The target is a DUF2147 domain-containing protein from Acetobacteraceae.

Target sequence: MGVCLSALSPAHLSLARAAGSAADDPIGIWTGTLVADRGICPETRAPSTLQIGAKRIAFTPADGAQTLHGTRDGAQGTFHAQLVLSDMNHKPFPMVFEARPSGDTMAGTYGTPRCRAHVVMTRPESHGLSHFLGH

Starting minibinder: QKKKFEFTEENLEKFLDFFLKDYSPEEIKEFFKKNGITLEDFLKFQEKYQEYKNDPKKKKYVKPLRQAFQKFLIYMPN

Predicted complex (target, then binder):
Amino acid sequence: MGVCLSALSPAHLSLARAAGSAADDPIGIWTGTLVADRGICPETRAPSTLQIGAKRIAFTPADGAQTLHGTRDGAQGTFHAQLVLSDMNHKPFPMVFEARPSGDTMAGTYGTPRCRAHVVMTRPESHGLSHFLGH
Amino acid sequence: QKKKFEFTEENLEKFLDFFLKDYSPEEIKEFFKKNGITLEDFLKFQEKYQEYKNDPKKKKYVKPLRQAFQKFLIYMPN
Repeated sequence: MGVCLSALSPAHLSLARAAGSAADDPIGIWTGTLVADRGICPETRAPSTLQIGAKRIAFTPADGAQTLHGTRDGAQGTFHAQLVLSDMNHKPFPMVFEARPSGDTMAGTYGTPRCRAHVVMTRPESHGLSHFLGH
Repeated sequence: QKKKFEFTEENLEKFLDFFLKDYSPEEIKEFFKKNGITLEDFLKFQEKYQEYKNDPKKKKYVKPLRQAFQKFLIYMPN
């Protein structure tokens, strides 16, 4: 009775699928290819990683040495991260990332004074790691 | 004294070793000046990097180059 109807009902699967969208379930690791749009970027295409926790997020453009930190904007469902370094003339060099859910993906933009880029991020495929549940 | 920066594996190792260390802005500025490093040289490095991403023998350079490029763009004069 409870096992068959509660686990396999079409209505239950529909609710679970709806609850699993990027907007409803953002916590975890997201990856994507950061693609240069304008200016001079470190790379034209590079893998990038976004980590979303309960309170904080971390975005690492191009798997580089720099990680942008920020928080979730609960009211808007968006994510903002930044890192401000100093250039050789002691002027600010801001690195800014913003993402928002789009279906099952995170659509992001990245910018610095020299570079504009975008990324479409997805969750890593875990098909070969069937016991991988802690992310 | 300026000198032409050539794309050899030895010079690449020196470039990466310099940019992955924690040098001051003044030391980085002097490095650019002494070696005649320009934005054009950065673009040549990016082209070489694309070749290395597809070459298993050069995989050890991929991540260090990525890190060096980020420093390069922060400290390169406008």

All structures and binding effects described here, however believable, are computed rather than measured.

## Mutant 1: Phe69

Changing the binder's phenylalanine 69 to leucine is computed to be favorable. The starting design has no reliable placement on the target, whereas the mutant docks with Leu69, in helix 4, against target Pro42. Leucine may simply fit this loop better than an aromatic ring does. This mutant becomes the baseline.

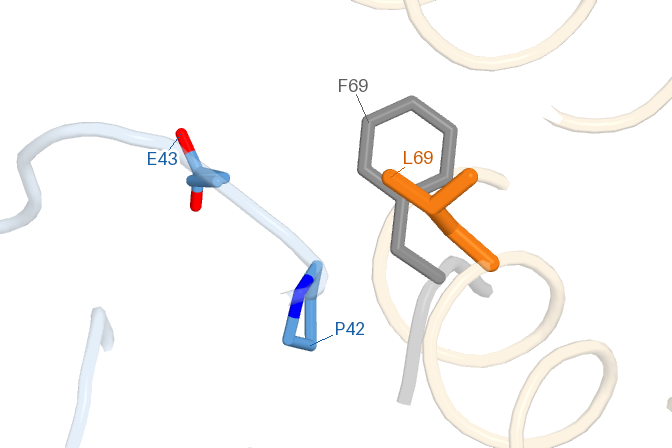
Phenylalanine 69 to leucine, with the old side chain in gray, the new one in orange, and target Pro42 and Glu43 in blue. Only one of the repeated predictions is pictured each time, with dashes for its possible hydrogen bonds; the text counts only contacts that most of the models share.

## Mutant 2: Lys29

Lysine 29 to valine, in helix 2, is predicted to be about neutral, so the baseline stays. Both side chains rest against target Met88, which suggests that valine adds little to what lysine's hydrocarbon stem already supplies.

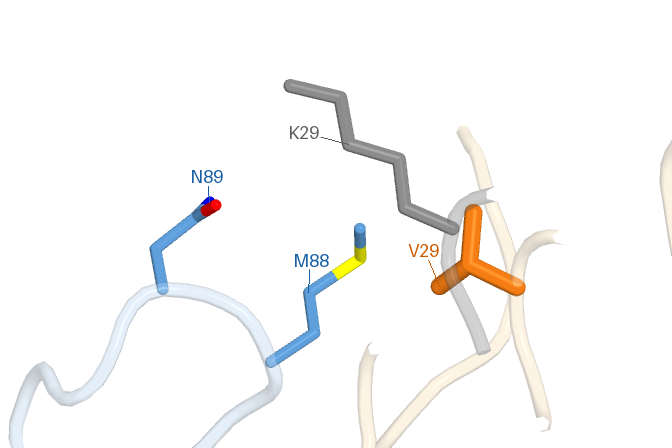
Lysine 29 to valine, beside target Met88 and Asn89.

## Mutant 3: Met76

Methionine 76 to valine outperforms the baseline in silico and is kept. This loop residue stops packing against target Arg114 but retains its backbone hydrogen bond to it, so the long side chain appears dispensable. Elsewhere, binder Glu26 gains a hydrogen bond to target His90, which may contribute.

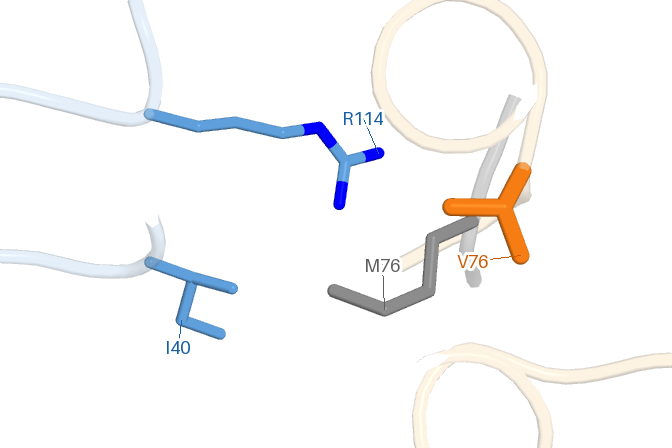
Methionine 76 to valine, with target Ile40 and Arg114.

## Mutant 4: Lys29

Lysine 29 to leucine leaves predicted binding essentially unchanged and is not adopted. Leucine keeps the contact with target Met88 but cannot make lysine's hydrogen bond to target Asn89, and the bond from binder Glu26 to target His90 also disappears. Neither bond seems to matter much.

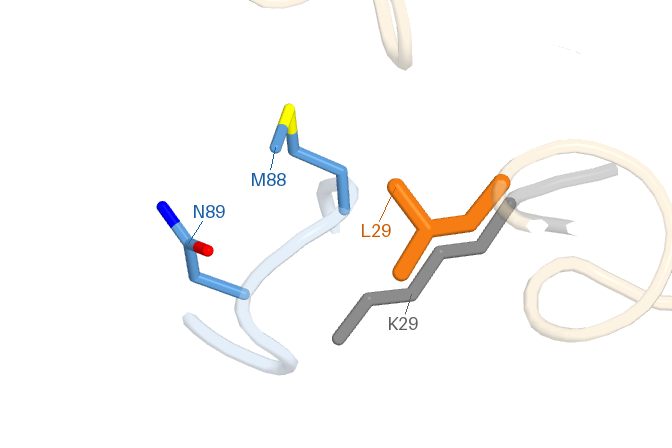
Lysine 29 to leucine, near target Met88 and Asn89.

## Mutant 5: Asp22 and Phe42

Aspartate 22 to asparagine plus phenylalanine 42 to lysine gives a mutant that is far less likely to bind, by the model, and both are dropped. In the baseline, binder Asp22 makes no lasting contact, while Phe42 in helix 3 lies against target Ile40. The mutant cannot be docked with any certainty. A charge beside that hydrophobic residue is a plausible cause, although the two substitutions are not tested separately.

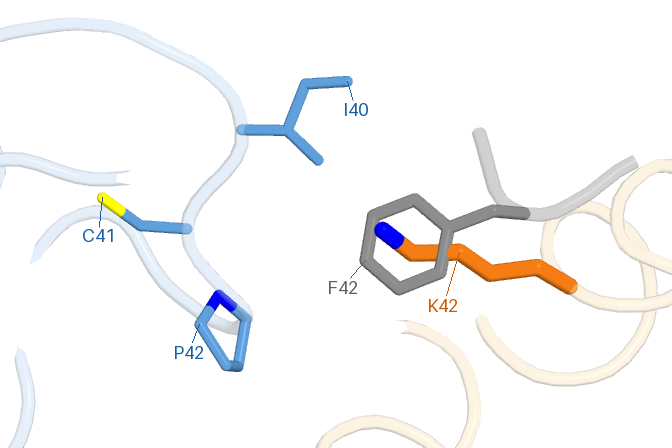
Phenylalanine 42 to lysine, with target Ile40, Cys41 and Pro42.

## Mutant 6: Leu16 and Phe42

For leucine 16 to isoleucine with phenylalanine 42 to glycine, the predicted effect is positive, and both carry forward. Position 16 has no regular target partner either way, and Gly42 only grazes target Ile40.

The surrounding contacts rearrange. Binder Leu39, Leu43 and Arg66 gain packing against target Arg114, Ile40 and Ala65, respectively. Binder Glu26 and Gln46 lose hydrogen bonds to target His90 and the Pro42 backbone, and binder Gln67 leaves target Ala65. Removing the ring may let helix 3 settle differently, but the credit belongs to the pair.

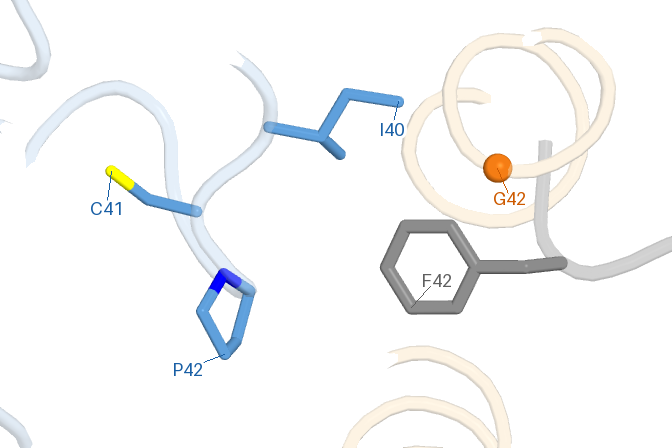
Phenylalanine 42 to glycine, with target Ile40, Cys41 and Pro42.

## Mutant 7: Leu43 and Gln50

With leucine 43 to lysine and glutamine 50 to glutamate, the binder is predicted to bind more tightly, making this the new baseline. Lys43 gives up most of leucine's contact with target Ile40. Where Gln50 only brushed the target loop, however, Glu50 hydrogen-bonds to both the backbone and side chain of target Thr44. Binder Gln46 also moves its hydrogen bond from the backbone of target Cys41 to that of Pro42, and packs there.

A carboxylate is a good acceptor for backbone NH and hydroxyl groups, which could explain the gain, though neither substitution is made alone.

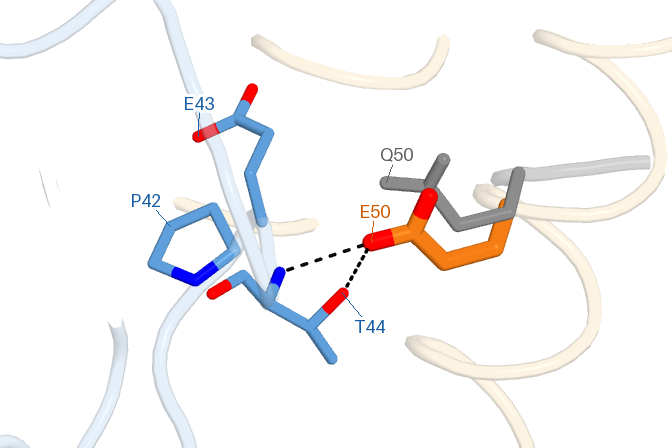
Glutamine 50 to glutamate, beside target Pro42, Glu43 and Thr44.

## Mutant 8: Leu73 and Val76

Leucine 73 to tryptophan with valine 76 to tyrosine is computed to be strongly unfavorable and is discarded. In the baseline, Leu73 sits against target Ile40 and Pro42, and both binder positions make backbone hydrogen bonds to target Arg114. The mutant has no dependable binding geometry, perhaps because one or both rings are too bulky.

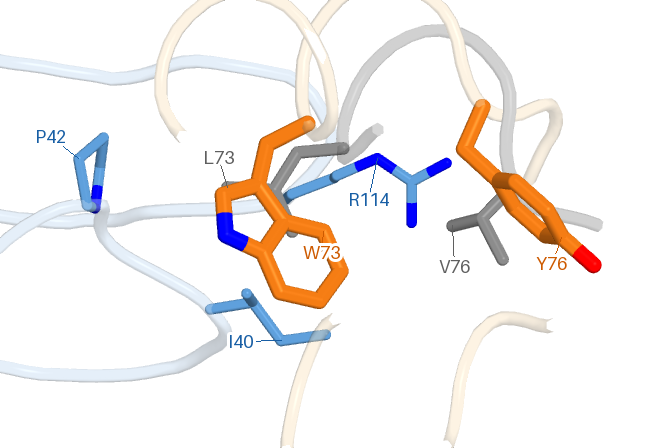
Leucine 73 to tryptophan and valine 76 to tyrosine, with target Ile40, Pro42 and Arg114.

## Mutant 9: Pro77

Proline 77 to leucine underperforms badly in silico, so proline stays. It only skims target Met88 and Arg114, whereas leucine packs against Arg114. Meanwhile, binder Leu39 loses target Ile40 and Arg114, and binder Gln46 loses Ile40 while gaining a hydrogen bond to the target's Cys41 backbone. Leucine may displace more useful contacts, or the binder's tail may need proline's rigidity.

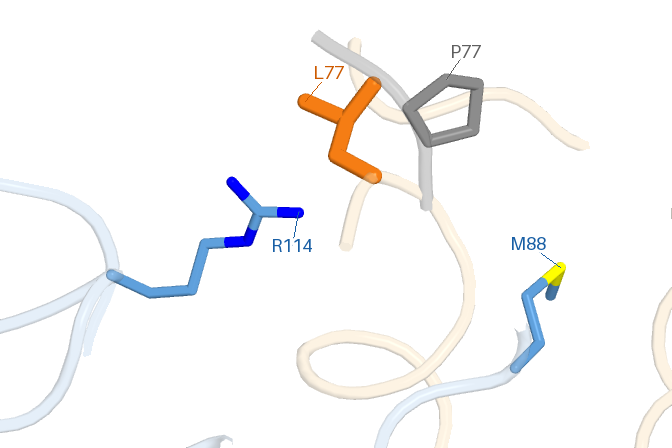
Proline 77 to leucine, near target Met88 and Arg114.

## Mutant 10: Arg66

Arginine 66 to serine has a negative predicted effect and is not kept. From helix 4, Arg66 lies across target Pro42, Glu43, Gly64 and Ala65 and forms a salt bridge with Glu43. Short, neutral serine hardly reaches Glu43, and binder Gln46 also loses its hold on target Pro42. Both reach and charge probably count here.

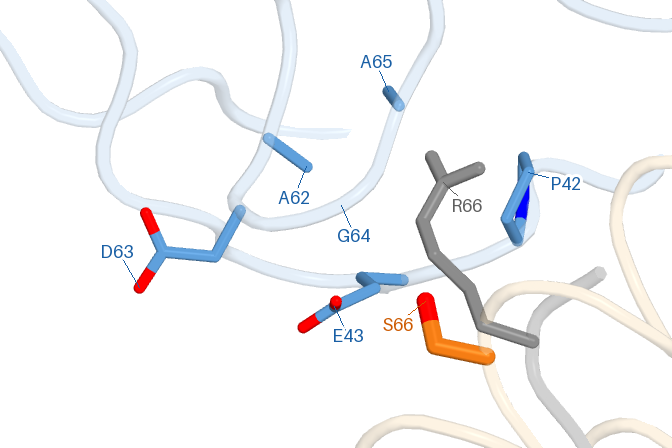
Arginine 66 to serine, with target Pro42, Glu43 and Ala62 through Ala65.

## Mutant 11: Tyr23

Tyrosine 23 to lysine makes the binder about as likely to bind as before, by the model, and the baseline stands. Neither residue at this loop position consistently touches the target, which fits the lack of change.

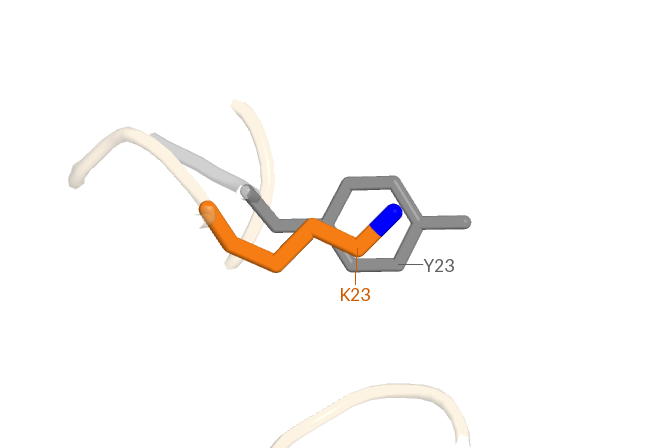
Tyrosine 23 to lysine, with no target residue near enough to show.

## Mutant 12: Glu50

After changing glutamate 50 to arginine, the binder is predicted to bind more weakly, so glutamate remains. Both hydrogen bonds to target Thr44 vanish, and arginine finds no stable partner, even with target Glu43 nearby. Binder Gln46 also trades its contacts with target Ile40 and Pro42 for a hydrogen bond to the Cys41 backbone. This supports the idea that position 50 needs an acceptor.

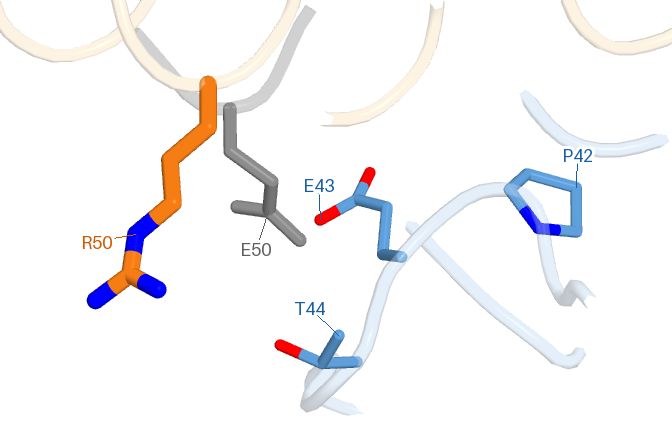
Glutamate 50 to arginine, beside target Pro42, Glu43 and Thr44.

## Mutant 13: Ile37

Isoleucine 37 to leucine performs on a par with the baseline in silico and is left out. It is a conservative swap in a binder loop, and neither side chain steadily engages the target.

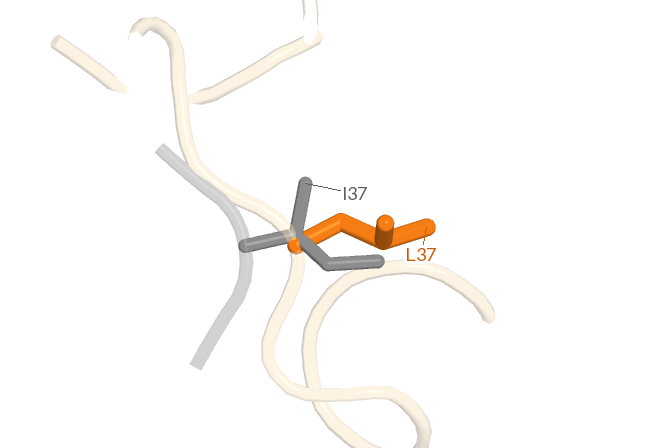
Isoleucine 37 to leucine, with no target residue in drawing range.

## Mutant 14: Arg66

Arginine 66 to methionine is computed to be highly unfavorable and is rejected. Methionine still contacts target Pro42 and Glu43, but loses the salt bridge and the packing against Gly64 and Ala65. Binder Gln46 again lets go of target Pro42. A long, neutral side chain apparently cannot replace arginine, although the contacts do not explain why it fares worse than serine.

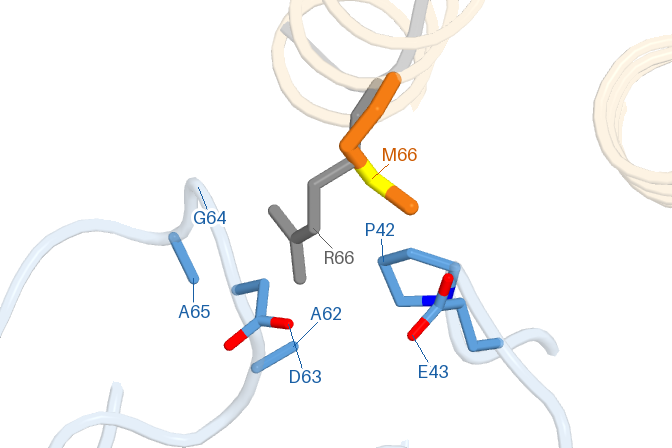
Arginine 66 to methionine, with target Pro42, Glu43 and Ala62 through Ala65.

## Mutant 15: Leu65

Leucine 65 to phenylalanine makes the binder more likely to bind, by the model, and joins the baseline. Neither residue has a persistent target contact. Elsewhere, binder Leu73 gains packing against target Arg114, while binder Leu39 loses target Ile40. The benefit may come indirectly from how helix 4 sits, but the contacts leave that open.

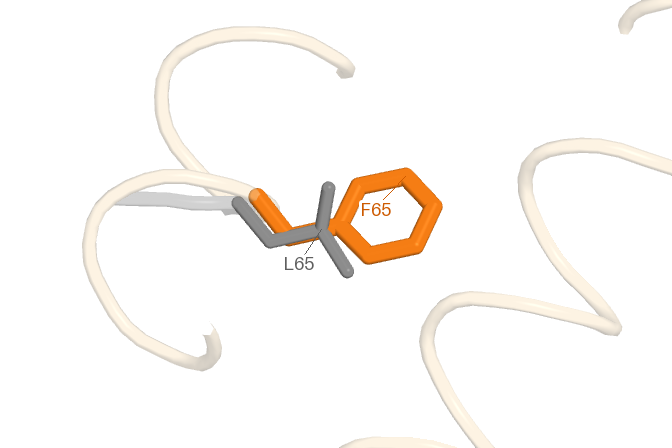
Leucine 65 to phenylalanine, with no target residue close enough to appear.

## Mutant 16: Gln46 and Leu69

Glutamine 46 to threonine with leucine 69 to tyrosine underperforms in silico, and neither is retained. Gln46 packs against target Ile40 and Pro42 and hydrogen-bonds to the Pro42 backbone, whereas the shorter threonine only bonds to the Cys41 backbone. Tyr69 still meets target Pro42, but binder Tyr49 no longer does. New contacts from binder Leu39 to target Ile40 and binder Ile74 to target Leu85 do not compensate. The pair probably disturbs the fit around Pro42.

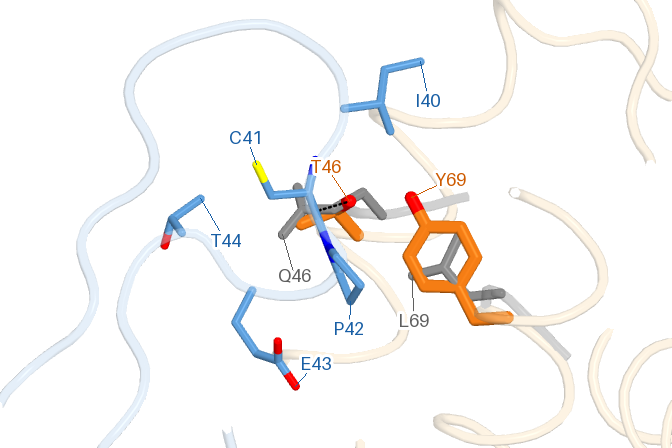
Glutamine 46 to threonine and leucine 69 to tyrosine, with target Ile40 through Thr44.

## Mutant 17: Gln46 and Gln70

For glutamine 46 to methionine with glutamine 70 to arginine, the predicted effect is strongly negative, and the baseline holds. Met46 lies against target Ile40 and Cys41 but lacks glutamine's hydrogen bond to Pro42. Arg70 packs against target Pro42, which Gln70 only brushed, along with Phe93 and Met95.

Salt bridges form from binder Lys53 to target Glu43 and from binder Arg66 to target Asp63. However, Arg66 loses target Pro42 and Ala65, and binder Glu50 loses its bond to the target's Thr44 backbone. The added charge pairs seem a poor exchange, though neither substitution can be blamed alone.

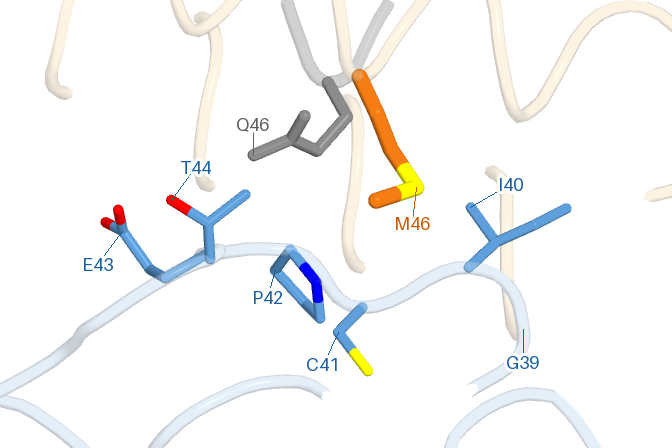
Glutamine 46 to methionine, with target Gly39 through Thr44.

## The resulting design and what the target wants

The best design is mutant 15, which is far more likely to bind than the start, by the model, and has a confidently predicted interface. It carries Ile16, Gly42, Lys43, Glu50, Phe65, Leu69 and Val76.

Final sequence: QKKKFEFTEENLEKFIDFFLKDYSPEEIKEFFKKNGITLEDGKKFQEKYEEYKNDPKKKKYVKPFRQALQKFLIYVPN

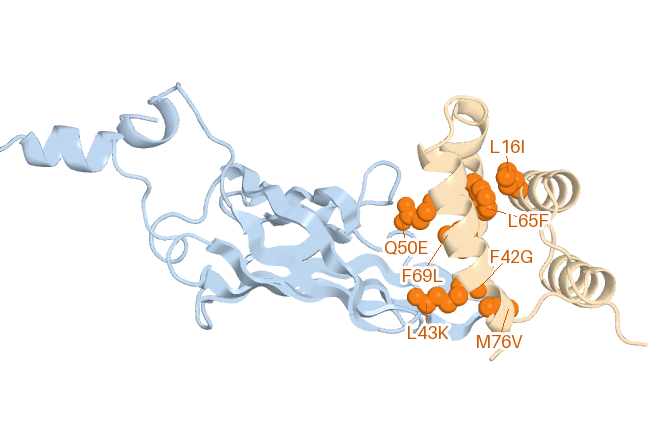
The whole final complex, with the target in pale blue, the binder in pale orange, and side chains that differ from the start as orange spheres.

The predictions favor a binder whose helices 3 and 4 fit closely around the target loop from Ile40 to Thr44. On the polar side, that means the amide of binder Gln46 for the target's Pro42 backbone, the carboxylate of Glu50 for target Thr44, and long, positive Arg66, along with Tyr49, for target Glu43. Medium-sized aliphatic side chains, Leu69 and Leu73, cover target Pro42.

Target Arg114 is held by binder Leu39, Asn78 and the backbones of residues 73 and 76, with valine favored at 76 and proline at 77. Binder Ile74, Tyr75 and helix 2 cover the patch around target Asp87, Met88 and Phe93, where position 29 accepts lysine, valine or leucine. Phenylalanine is favored at binder position 65 despite making no steady contact.

The predictions argue against neutral residues at binder position 66, arginine at 50 and leucine at 77. On evidence from paired substitutions only, they also disfavor lysine at 42, large rings at 73 and 76, and replacing Gln46. New contacts appear to be worth little when they come at the expense of the fit around target Pro42.